# Mutating an antibody Fv against a retrotransposon gag domain protein

The target was the retrotransposon gag domain-containing protein from Austropuccinia psidii MF-1.

Target sequence: MKVLEFFDGTQPFKVRSFIQSCQLIFHNDPENFSQDGKKVLYATSFLIGRAAKWIEPYLPNLTNQDPNYLLNSWKLFESQLLTLFGDPSEVRKAESELDSLRMKEGGNVLLYIA

Starting Fv, numbered sequentially along each chain: VH: QVQLTESGPGLVAPSQSLSITCTVSGFSLSDFRLHWVRQPPGKGLEWLVVIIVEDHAQYNSALKSRLSISKDNSKSQVFLKMNSLQTDDTAMYYCARIRFNGYWGQGTTLTVSS VL: DIELTQSPATLSVTPGDSVSLSCRASQSVSDLLHWYQQKSHESPRLLIKYADELESGIPSRFSGSGSGTDFTLSINSVETEDFGMYFCQQSESLEYTFGGGTKLEIK

Predicted starting complex, target first:
Amino acid sequence: MKVLEFFDGTQPFKVRSFIQSCQLIFHNDPENFSQDGKKVLYATSFLIGRAAKWIEPYLPNLTNQDPNYLLNSWKLFESQLLTLFGDPSEVRKAESELDSLRMKEGGNVLLYIA
Amino acid sequence: QVQLTESGPGLVAPSQSLSITCTVSGFSLSDFRLHWVRQPPGKGLEWLVVIIVEDHAQYNSALKSRLSISKDNSKSQVFLKMNSLQTDDTAMYYCARIRFNGYWGQGTTLTVSS
Amino acid sequence: DIELTQSPATLSVTPGDSVSLSCRASQSVSDLLHWYQQKSHESPRLLIKYADELESGIPSRFSGSGSGTDFTLSINSVETEDFGMYFCQQSESLEYTFGGGTKLEIK
């Protein structure tokens, strides 16, 4: 059985490998991981240090059924993990590219609407 | 209501093995890590082991060769075994959900004496 | 592993005094330092998490401060129920460690 490494959030370059390892585990056991809530709880079991501190406030509310609640969405969990512990330059690059697109769309929208 | 209750043999002879059980209620063992910590009489706390989802465990490196941990999710029980007991293993043994609200059992006393 | 050194080993005080307890880590634990109270024949009770966050149900006379390697637990106007042992604990590493404790006793 593959052993998932603990993730402490201090090494940004490990974020993607942690996510990929989780996804491989989910793929190999689809019946156990048919729901995103199970995926997220499994991953949180391997969080320590800073990463554990981040997730702690969400754990008392395990019965929350809101699909936008962090523990109910693998996609949201993955996105927040990358944002909080990933490479800051990649986050800024993605934000800069989005702002550049909004600048072009804003100008085009004004011409388009006008 | 989160509760943790330890049970064990009380008195064990040197060189024998210890087996203690933590029974939990108010949460699922599949969702949370559980720790064992011991405290010799009149002394401080010593962390022993954490058991994680899917029976992965991390042990105190100084004691690893003598410790093993397992759980039964359907019975809500965690089992700690320690081999080759010595008199300095005499202590109060606690199971705890240390992170995420700090829940501790009342402890069970082990005395190692001939 | 990360050693936690608590000082002083014993504090003798009169109810109403204010006190400070020290915990020093052998390396940075950022703010991942927690404080526990343990009264005689009881299990530890979490007081402060993440250096300065008061746990629910803990009286406001308790407070924590510090970051990195130096941490302080403060009790403003000690009450008779506060006497006992106090431990710090770090969660920076997976191998948790505890300090040796400070005994708060009546003078």
């Amino acid at each position: 059985m593959k052993v998932l490494e603990f993730f402490d959030g201090t090494q940004p370059f490990k974020v993607r490998s942690f996510i990929q390892s989780c996804q491989l585990i989910f793929h190999n056991d689809p019946e156990n991981f048919s729901q995103d809530g199970k995926k997220v709880l499994y991953a949180t079991s391997f969080l320590i240090g800073r990463a554990a501190k981040w997730i702690e406030p969400y754990l008392p509310n395990l019965t929350n059924q809101d699909p936008n609640y962090l523990l109910n969405s693998w996609k949201l969990f993955e996105s927040q993990l990358l944002t909080l512990f990933g490479d800051p330059s990649e986050v800024r690059k993605a934000e800069s590219e989005l702002d550049s697109l909004r600048m072009k769309e804003g100008g085009n929208v004004l011409l388009y609407i006008a | 209501q989160v509760q943790l209750t330890e049970s064990g043999p009380g008195l064990v002879a040197p060189s024998q093995s210890l087996s203690i059980t933590c029974t939990v209620s108010g949460f699922s063992l599949s969702d949370f890590r559980l720790h064992w910590v011991r405290q010799p009489p009149g002394k401080g706390l010593e962390w022993l082991v954490v058991i994680i989802v899917e029976d992965h465990a991390q042990y105190n490196s100084a004691l690893k060769s003598r410790l093993s941990i397992s759980k039964d999710n359907s019975k809500s029980q965690v089992f700690l075994k320690m081999n080759s007991l010595q008199t300095d293993d005499t202590a109060m043994y606690y199971c705890a959900r240390i992170r995420f609200n700090g829940y501790w059992g009342q402890g069970t006393t082990l005395t190692v004496s001939s | 592993d990360i050693e936690l050194t608590q000082s002083p080993a014993t504090l003798s005080v009169t109810p109403g005094d204010s006190v400070s307890l020290s915990c020093r880590a052998s390396q940075s634990v950022s703010d991942l330092l927690h404080w526990y109270q343990q009264k005689s024949h009881e299990s530890p009770r979490l007081l402060i998490k993440y250096a300065d966050e008061l746990e629910s149900g803990i009286p406001s006379r308790f407070s924590g401060s510090g970051s990195g390697t130096d941490f302080t637990l403060s009790i403003n106007s000690v009450e008779t129920e506060d006497f006992g042992m106090y431990f710090c604990q770090q969660s920076e590493s997976l191998e948790y460690t505890f300090g040796g404790g400070t005994k708060l006793e009546i003078k």

All structures and outcomes here were predicted by computation, and none was tested experimentally.

## Heavy F100N, light D31Y and light L94V

Heavy F100 lay against target E56 and L59, light D31 formed a salt bridge with target K53, and light L94 touched target F6 and I48. With all three mutated, the candidate was predicted to bind far more weakly than the starting design, which remained the incumbent. It could not be placed reliably on the target, so no single mutation could be blamed.

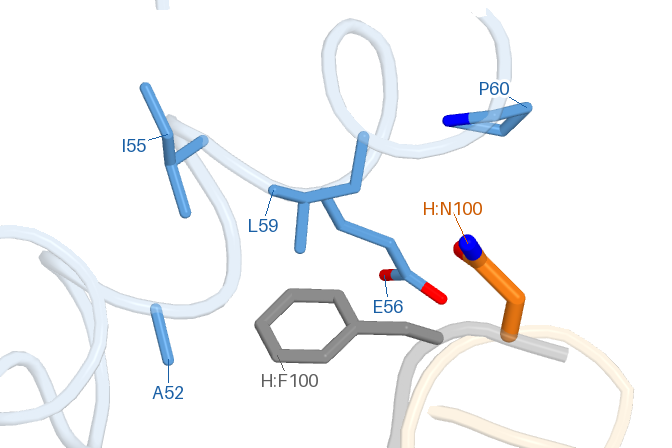
Heavy F100N near target E56 and L59, with the old side chain gray, the new one orange and target residues blue. In every panel, a dashed line is a polar contact in that particular model; a bond that most other predictions lack is treated as absent in the text.

## Heavy R33K, heavy V53T and light L32G

Heavy R33 hydrogen-bonded to the backbone of target L47, heavy V53 touched target Y42 and S45, and light L32 met target G49 and K53. Mutating them made predicted binding far worse. Again no dependable complex emerged to show why.

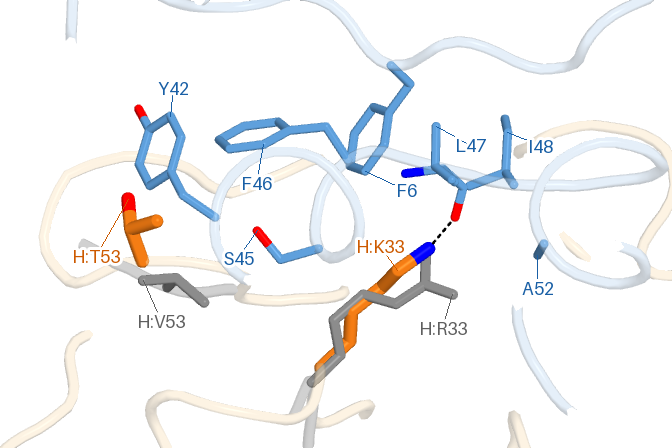
Heavy R33K and V53T near target Y42, S45 and L47.

## Heavy S30D

Heavy S30 only grazed target K38. Aspartate had an essentially neutral influence on predicted binding and was not kept. It too grazed K38, apparently without forming a useful salt bridge.

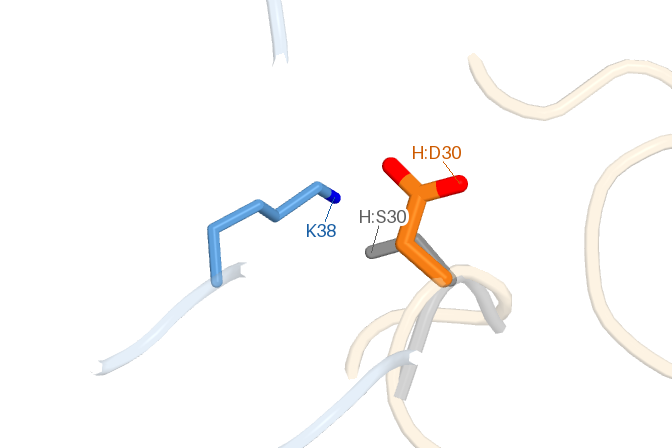
Heavy S30D beside target K38.

## Heavy I52V and G102N

Heavy I52 sat against target F6, S45 and F46, while heavy G102 had no lasting target contact. This candidate was predicted to bind more strongly and became the incumbent. Valine kept the same partners and asparagine gained none, so the contacts did not explain the improvement.

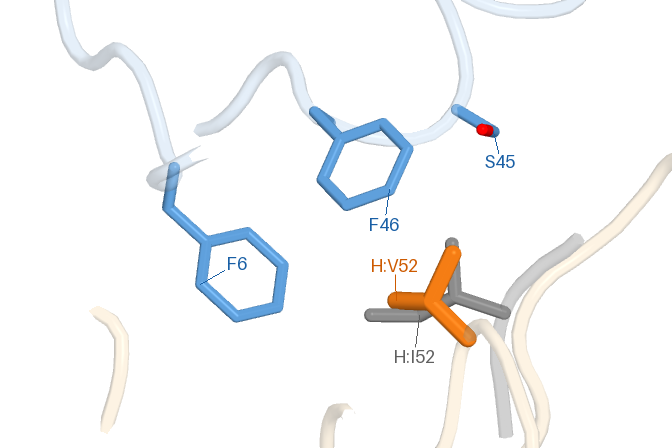
Heavy I52V against target F6, S45 and F46.

## Heavy H56E

Heavy H56 touched target V3, F6 and F46 and hydrogen-bonded to the backbone of target L4. Glutamate made modelled binding worse and was dropped. It touched only target K2 and F46, suggesting that the lost ring packing and hydrogen bond mattered in this setting.

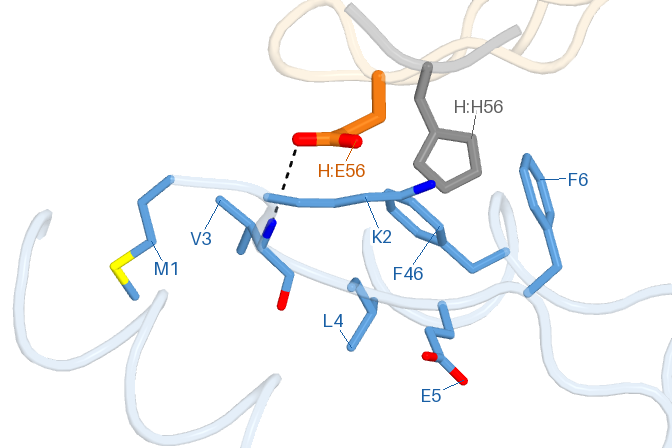
Heavy H56E near target K2, V3, L4, F6 and F46.

## Heavy R99F

Heavy R99, in CDR-H3, formed a salt bridge with target E56. Phenylalanine favored predicted binding and was carried forward. Its ring settled against target A52 and I55. Covering this nonpolar helical patch was probably worth more than the salt bridge, whose charges had to compete with water.

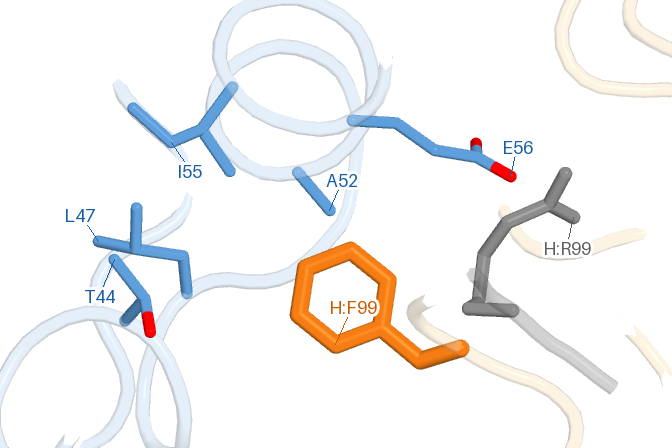
Heavy R99F near target A52, I55 and E56.

## Heavy F99Q and light E92K

Heavy F99 covered target A52 and I55, and light E92 skimmed target G49. The candidate was predicted to bind more weakly than the incumbent. Glutamine lost I55, while lysine still skimmed G49. Reduced nonpolar packing was a likely cause, though the charge reversal could have contributed.

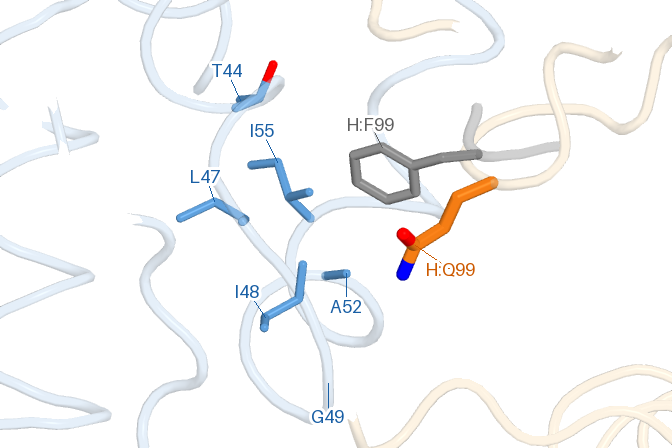
Heavy F99Q near target A52 and I55.

## Heavy F100G and light Y96F

Heavy F100 touched target T44, I55, E56 and L59, whereas light Y96 had no consistent partner. The pair left predicted binding about the same and was not adopted. Glycine made a backbone hydrogen bond to target E56, and heavy F99 picked up target T44, E56 and L59, perhaps compensating for the missing ring.

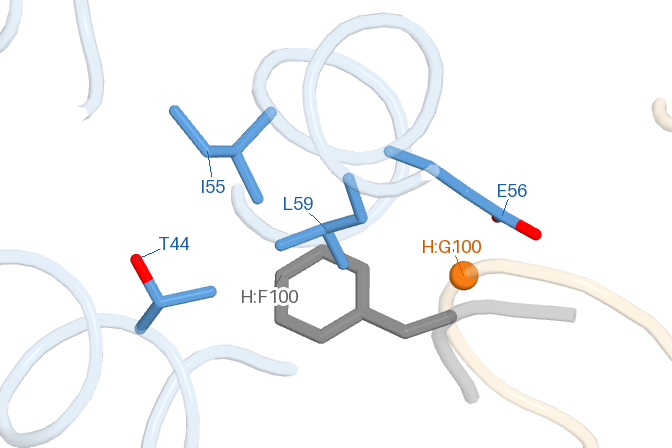
Heavy F100G near target T44, I55, E56 and L59.

## Light L32V

Light L32 rested on target G49 and K53. Valine was roughly neutral for computed binding, so leucine stayed. Its contact with K53 disappeared, possibly offset by a new backbone hydrogen bond between light S91 and target G49.

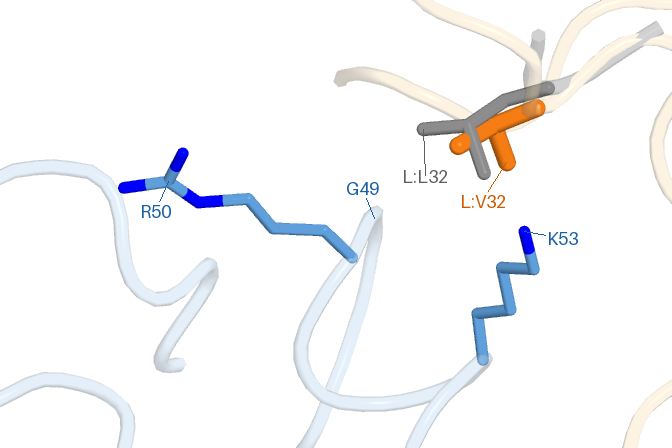
Light L32V near target G49, R50 and K53.

## Heavy I98W

Heavy I98 made no sustained target contact. The tryptophan candidate was predicted to bind more weakly than the incumbent. Tryptophan made none either, so any explanation was indirect: its bulk may have disturbed CDR-H3.

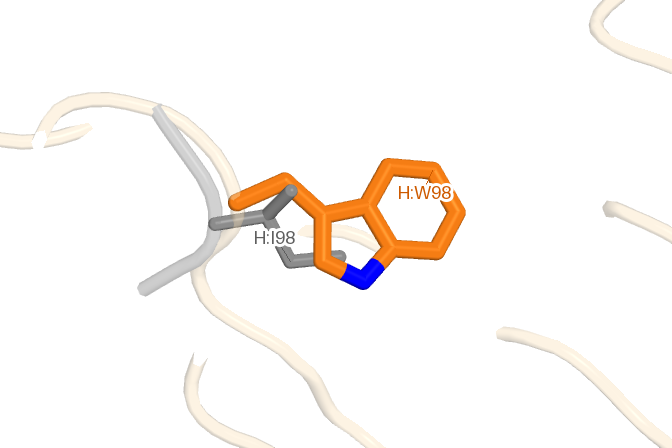
Heavy I98W, with no target residue close enough to draw.

## Heavy D31N, H56E and Q58G

Heavy D31 formed a salt bridge with target K38 and touched target L41. Heavy H56 lay on target V3 and F46, and heavy Q58 had no regular partner. Together the mutations improved predicted binding, giving a new incumbent.

Heavy N31 kept only L41, and heavy G58 grazed target F6. Heavy E56 touched target Y42 and F46 and hydrogen-bonded to the tyrosine, while heavy E54 gained a hydrogen bond to target N32. H56E alone had fared worse, so either its new surroundings suited it or the other mutations outweighed its cost.

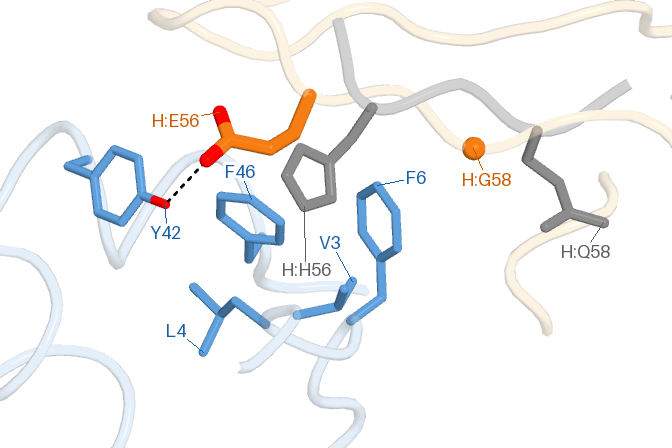
Heavy H56E and Q58G near target F6, Y42 and F46.

## Heavy R33Q

Heavy R33 hydrogen-bonded to the backbone of target S45 and L47 and leaned on S45. Glutamine strongly disfavored predicted binding and was rejected. It kept those bonds but lost the packing, and heavy E54 and E56 lost their polar links to target N32, K38 and Y42. Arginine's reach or charge may have helped hold the neighboring CDR-H2 in position.

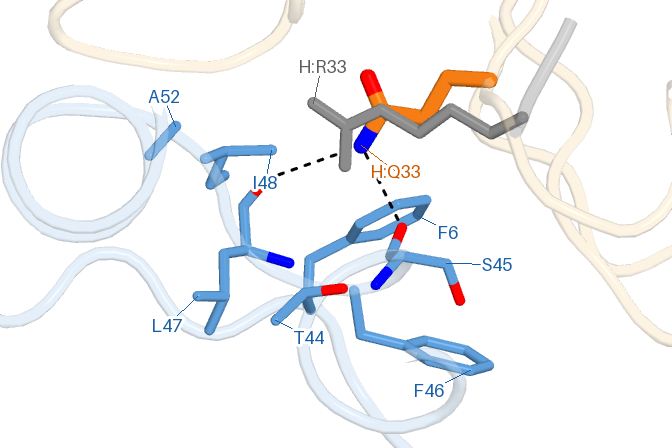
Heavy R33Q near target S45 and L47.

## Heavy V53Y and E56V

Heavy V53 touched target Y42 and S45, and heavy E56 engaged target Y42 and F46. This candidate was expected to bind more weakly than the incumbent. The new tyrosine touched Y42 and F46 and hydrogen-bonded to target N32, which heavy E54 no longer did. Valine kept only F46. Either crowding or the lost bond to Y42 could have been responsible.

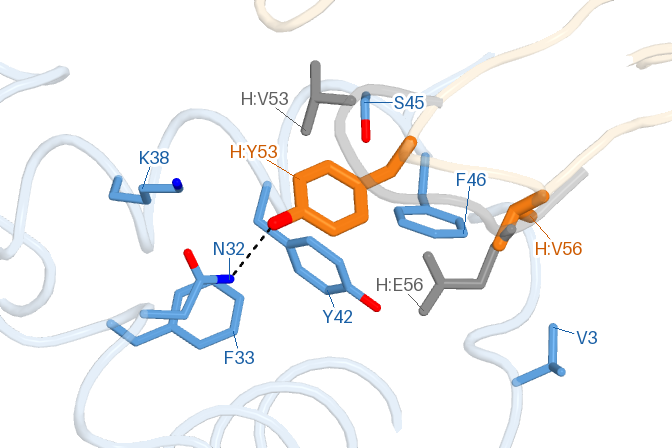
Heavy V53Y and E56V near target N32, Y42 and F46.

## Light L94F

Light L94 nestled against target F6 and I48. Phenylalanine made predicted binding worse, and leucine stayed. The partners were unchanged and offered no explanation, although a rigid ring may have fitted less well.

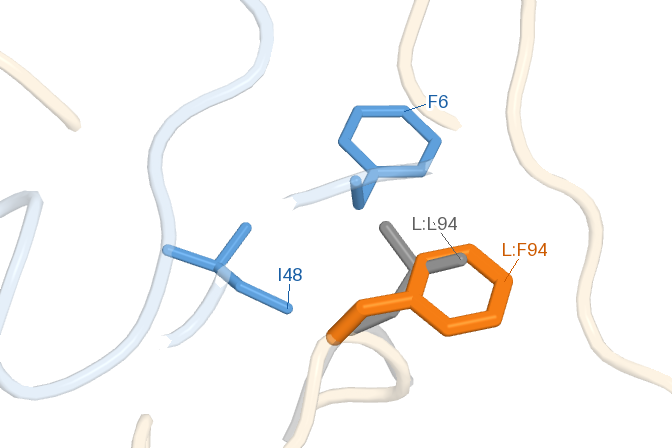
Light L94F against target F6 and I48.

## Heavy N31Q, heavy V52N and light S91T

Heavy N31 touched target L41, heavy V52 met target F6, S45 and F46, and light S91 shared a backbone hydrogen bond with target G49. The combination strongly disfavored modelled binding and was discarded. Threonine preserved its bond, but glutamine left L41, and the new asparagine lost F46 while bonding to the S45 backbone. Placing a polar amide at an aromatic patch was one plausible cost.

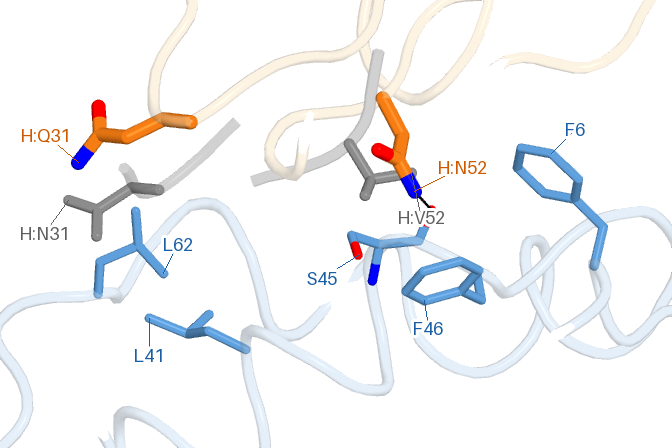
Heavy V52N and N31Q near target F6, L41, S45, F46 and L62.

## Heavy F100G

Heavy F100 now lay on target L59 and P60. With glycine as its only mutation, the candidate was predicted to bind more strongly and became the incumbent. Its backbone hydrogen-bonded to target E56, and heavy N31 reached target L62. Removing the ring may have let the loop settle. The earlier neutral result had included light Y96F and a different background, either of which could have masked a benefit.

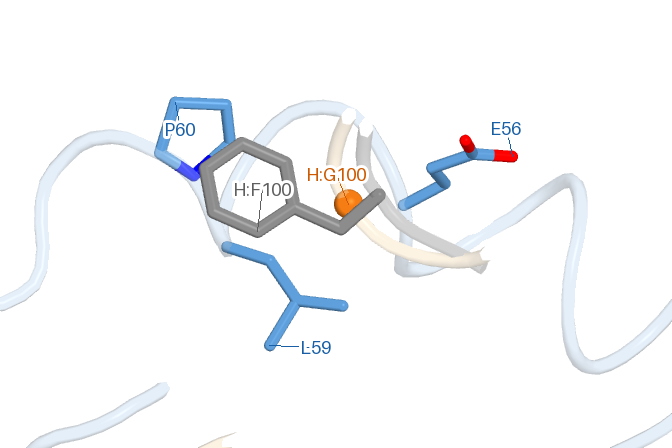
Heavy F100G near target E56, L59 and P60.

## Heavy V52L

Heavy V52 contacted target F6, S45 and F46. Leucine made little difference to predicted binding, so valine stayed. It kept all three partners, suggesting some tolerance of aliphatic size, although heavy V50 lost target F6 and heavy V53 lost target Y42.

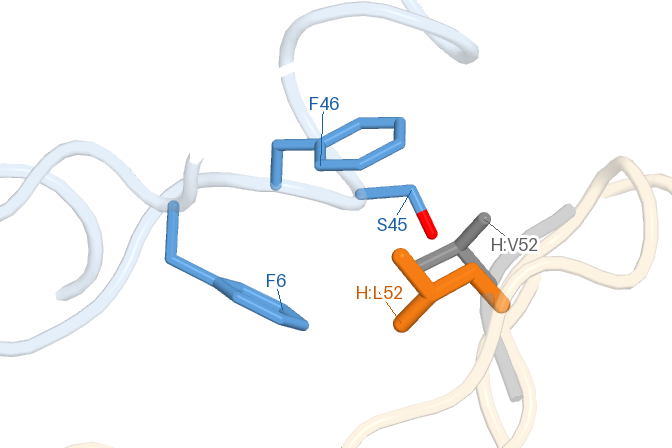
Heavy V52L against target F6, S45 and F46.

## The final design and what the predictions favored

The best design carried heavy D31N, I52V, H56E, Q58G, R99F, F100G and G102N, with the light chain unchanged. Its interface was modelled confidently, and it was predicted to bind far better than the start.

Final sequence: VH: QVQLTESGPGLVAPSQSLSITCTVSGFSLSNFRLHWVRQPPGKGLEWLVVIVVEDEAGYNSALKSRLSISKDNSKSQVFLKMNSLQTDDTAMYYCARIFGNNYWGQGTTLTVSS VL: DIELTQSPATLSVTPGDSVSLSCRASQSVSDLLHWYQQKSHESPRLLIKYADELESGIPSRFSGSGSGTDFTLSINSVETEDFGMYFCQQSESLEYTFGGGTKLEIK

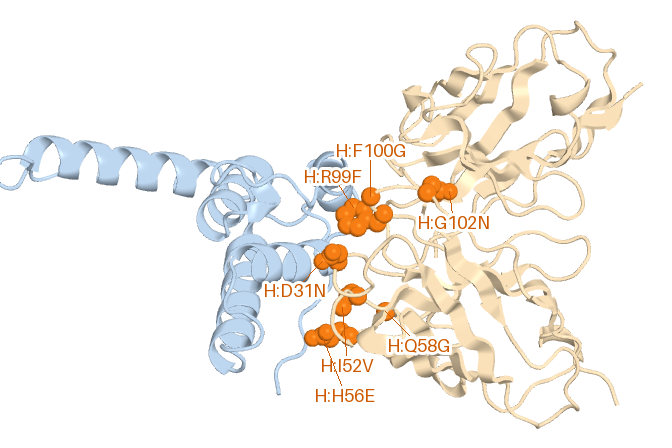
The final complex, with the target pale blue, the binder pale orange and mutated side chains as orange spheres.

The clearest predicted preferences came from single mutations: arginine at heavy 33 against the backbone of target S45 and L47, phenylalanine at heavy 99 over target A52 and I55, and leucine over phenylalanine at light 94. In the final background, glycine was also favored at heavy 100.

With less certainty, the predictions favored aliphatic side chains at heavy 52 and 53 against target F6, Y42, S45 and F46, bordered by glutamates at heavy 54 and 56 bonding to target N32, K38 and Y42. Light D31, L32 and Y50 completed the interface around target K53 and E56.

The predictions argued against replacing heavy R33, adding aromatic bulk at heavy 98 or light 94, and probably putting polar side chains at heavy 52 or 99.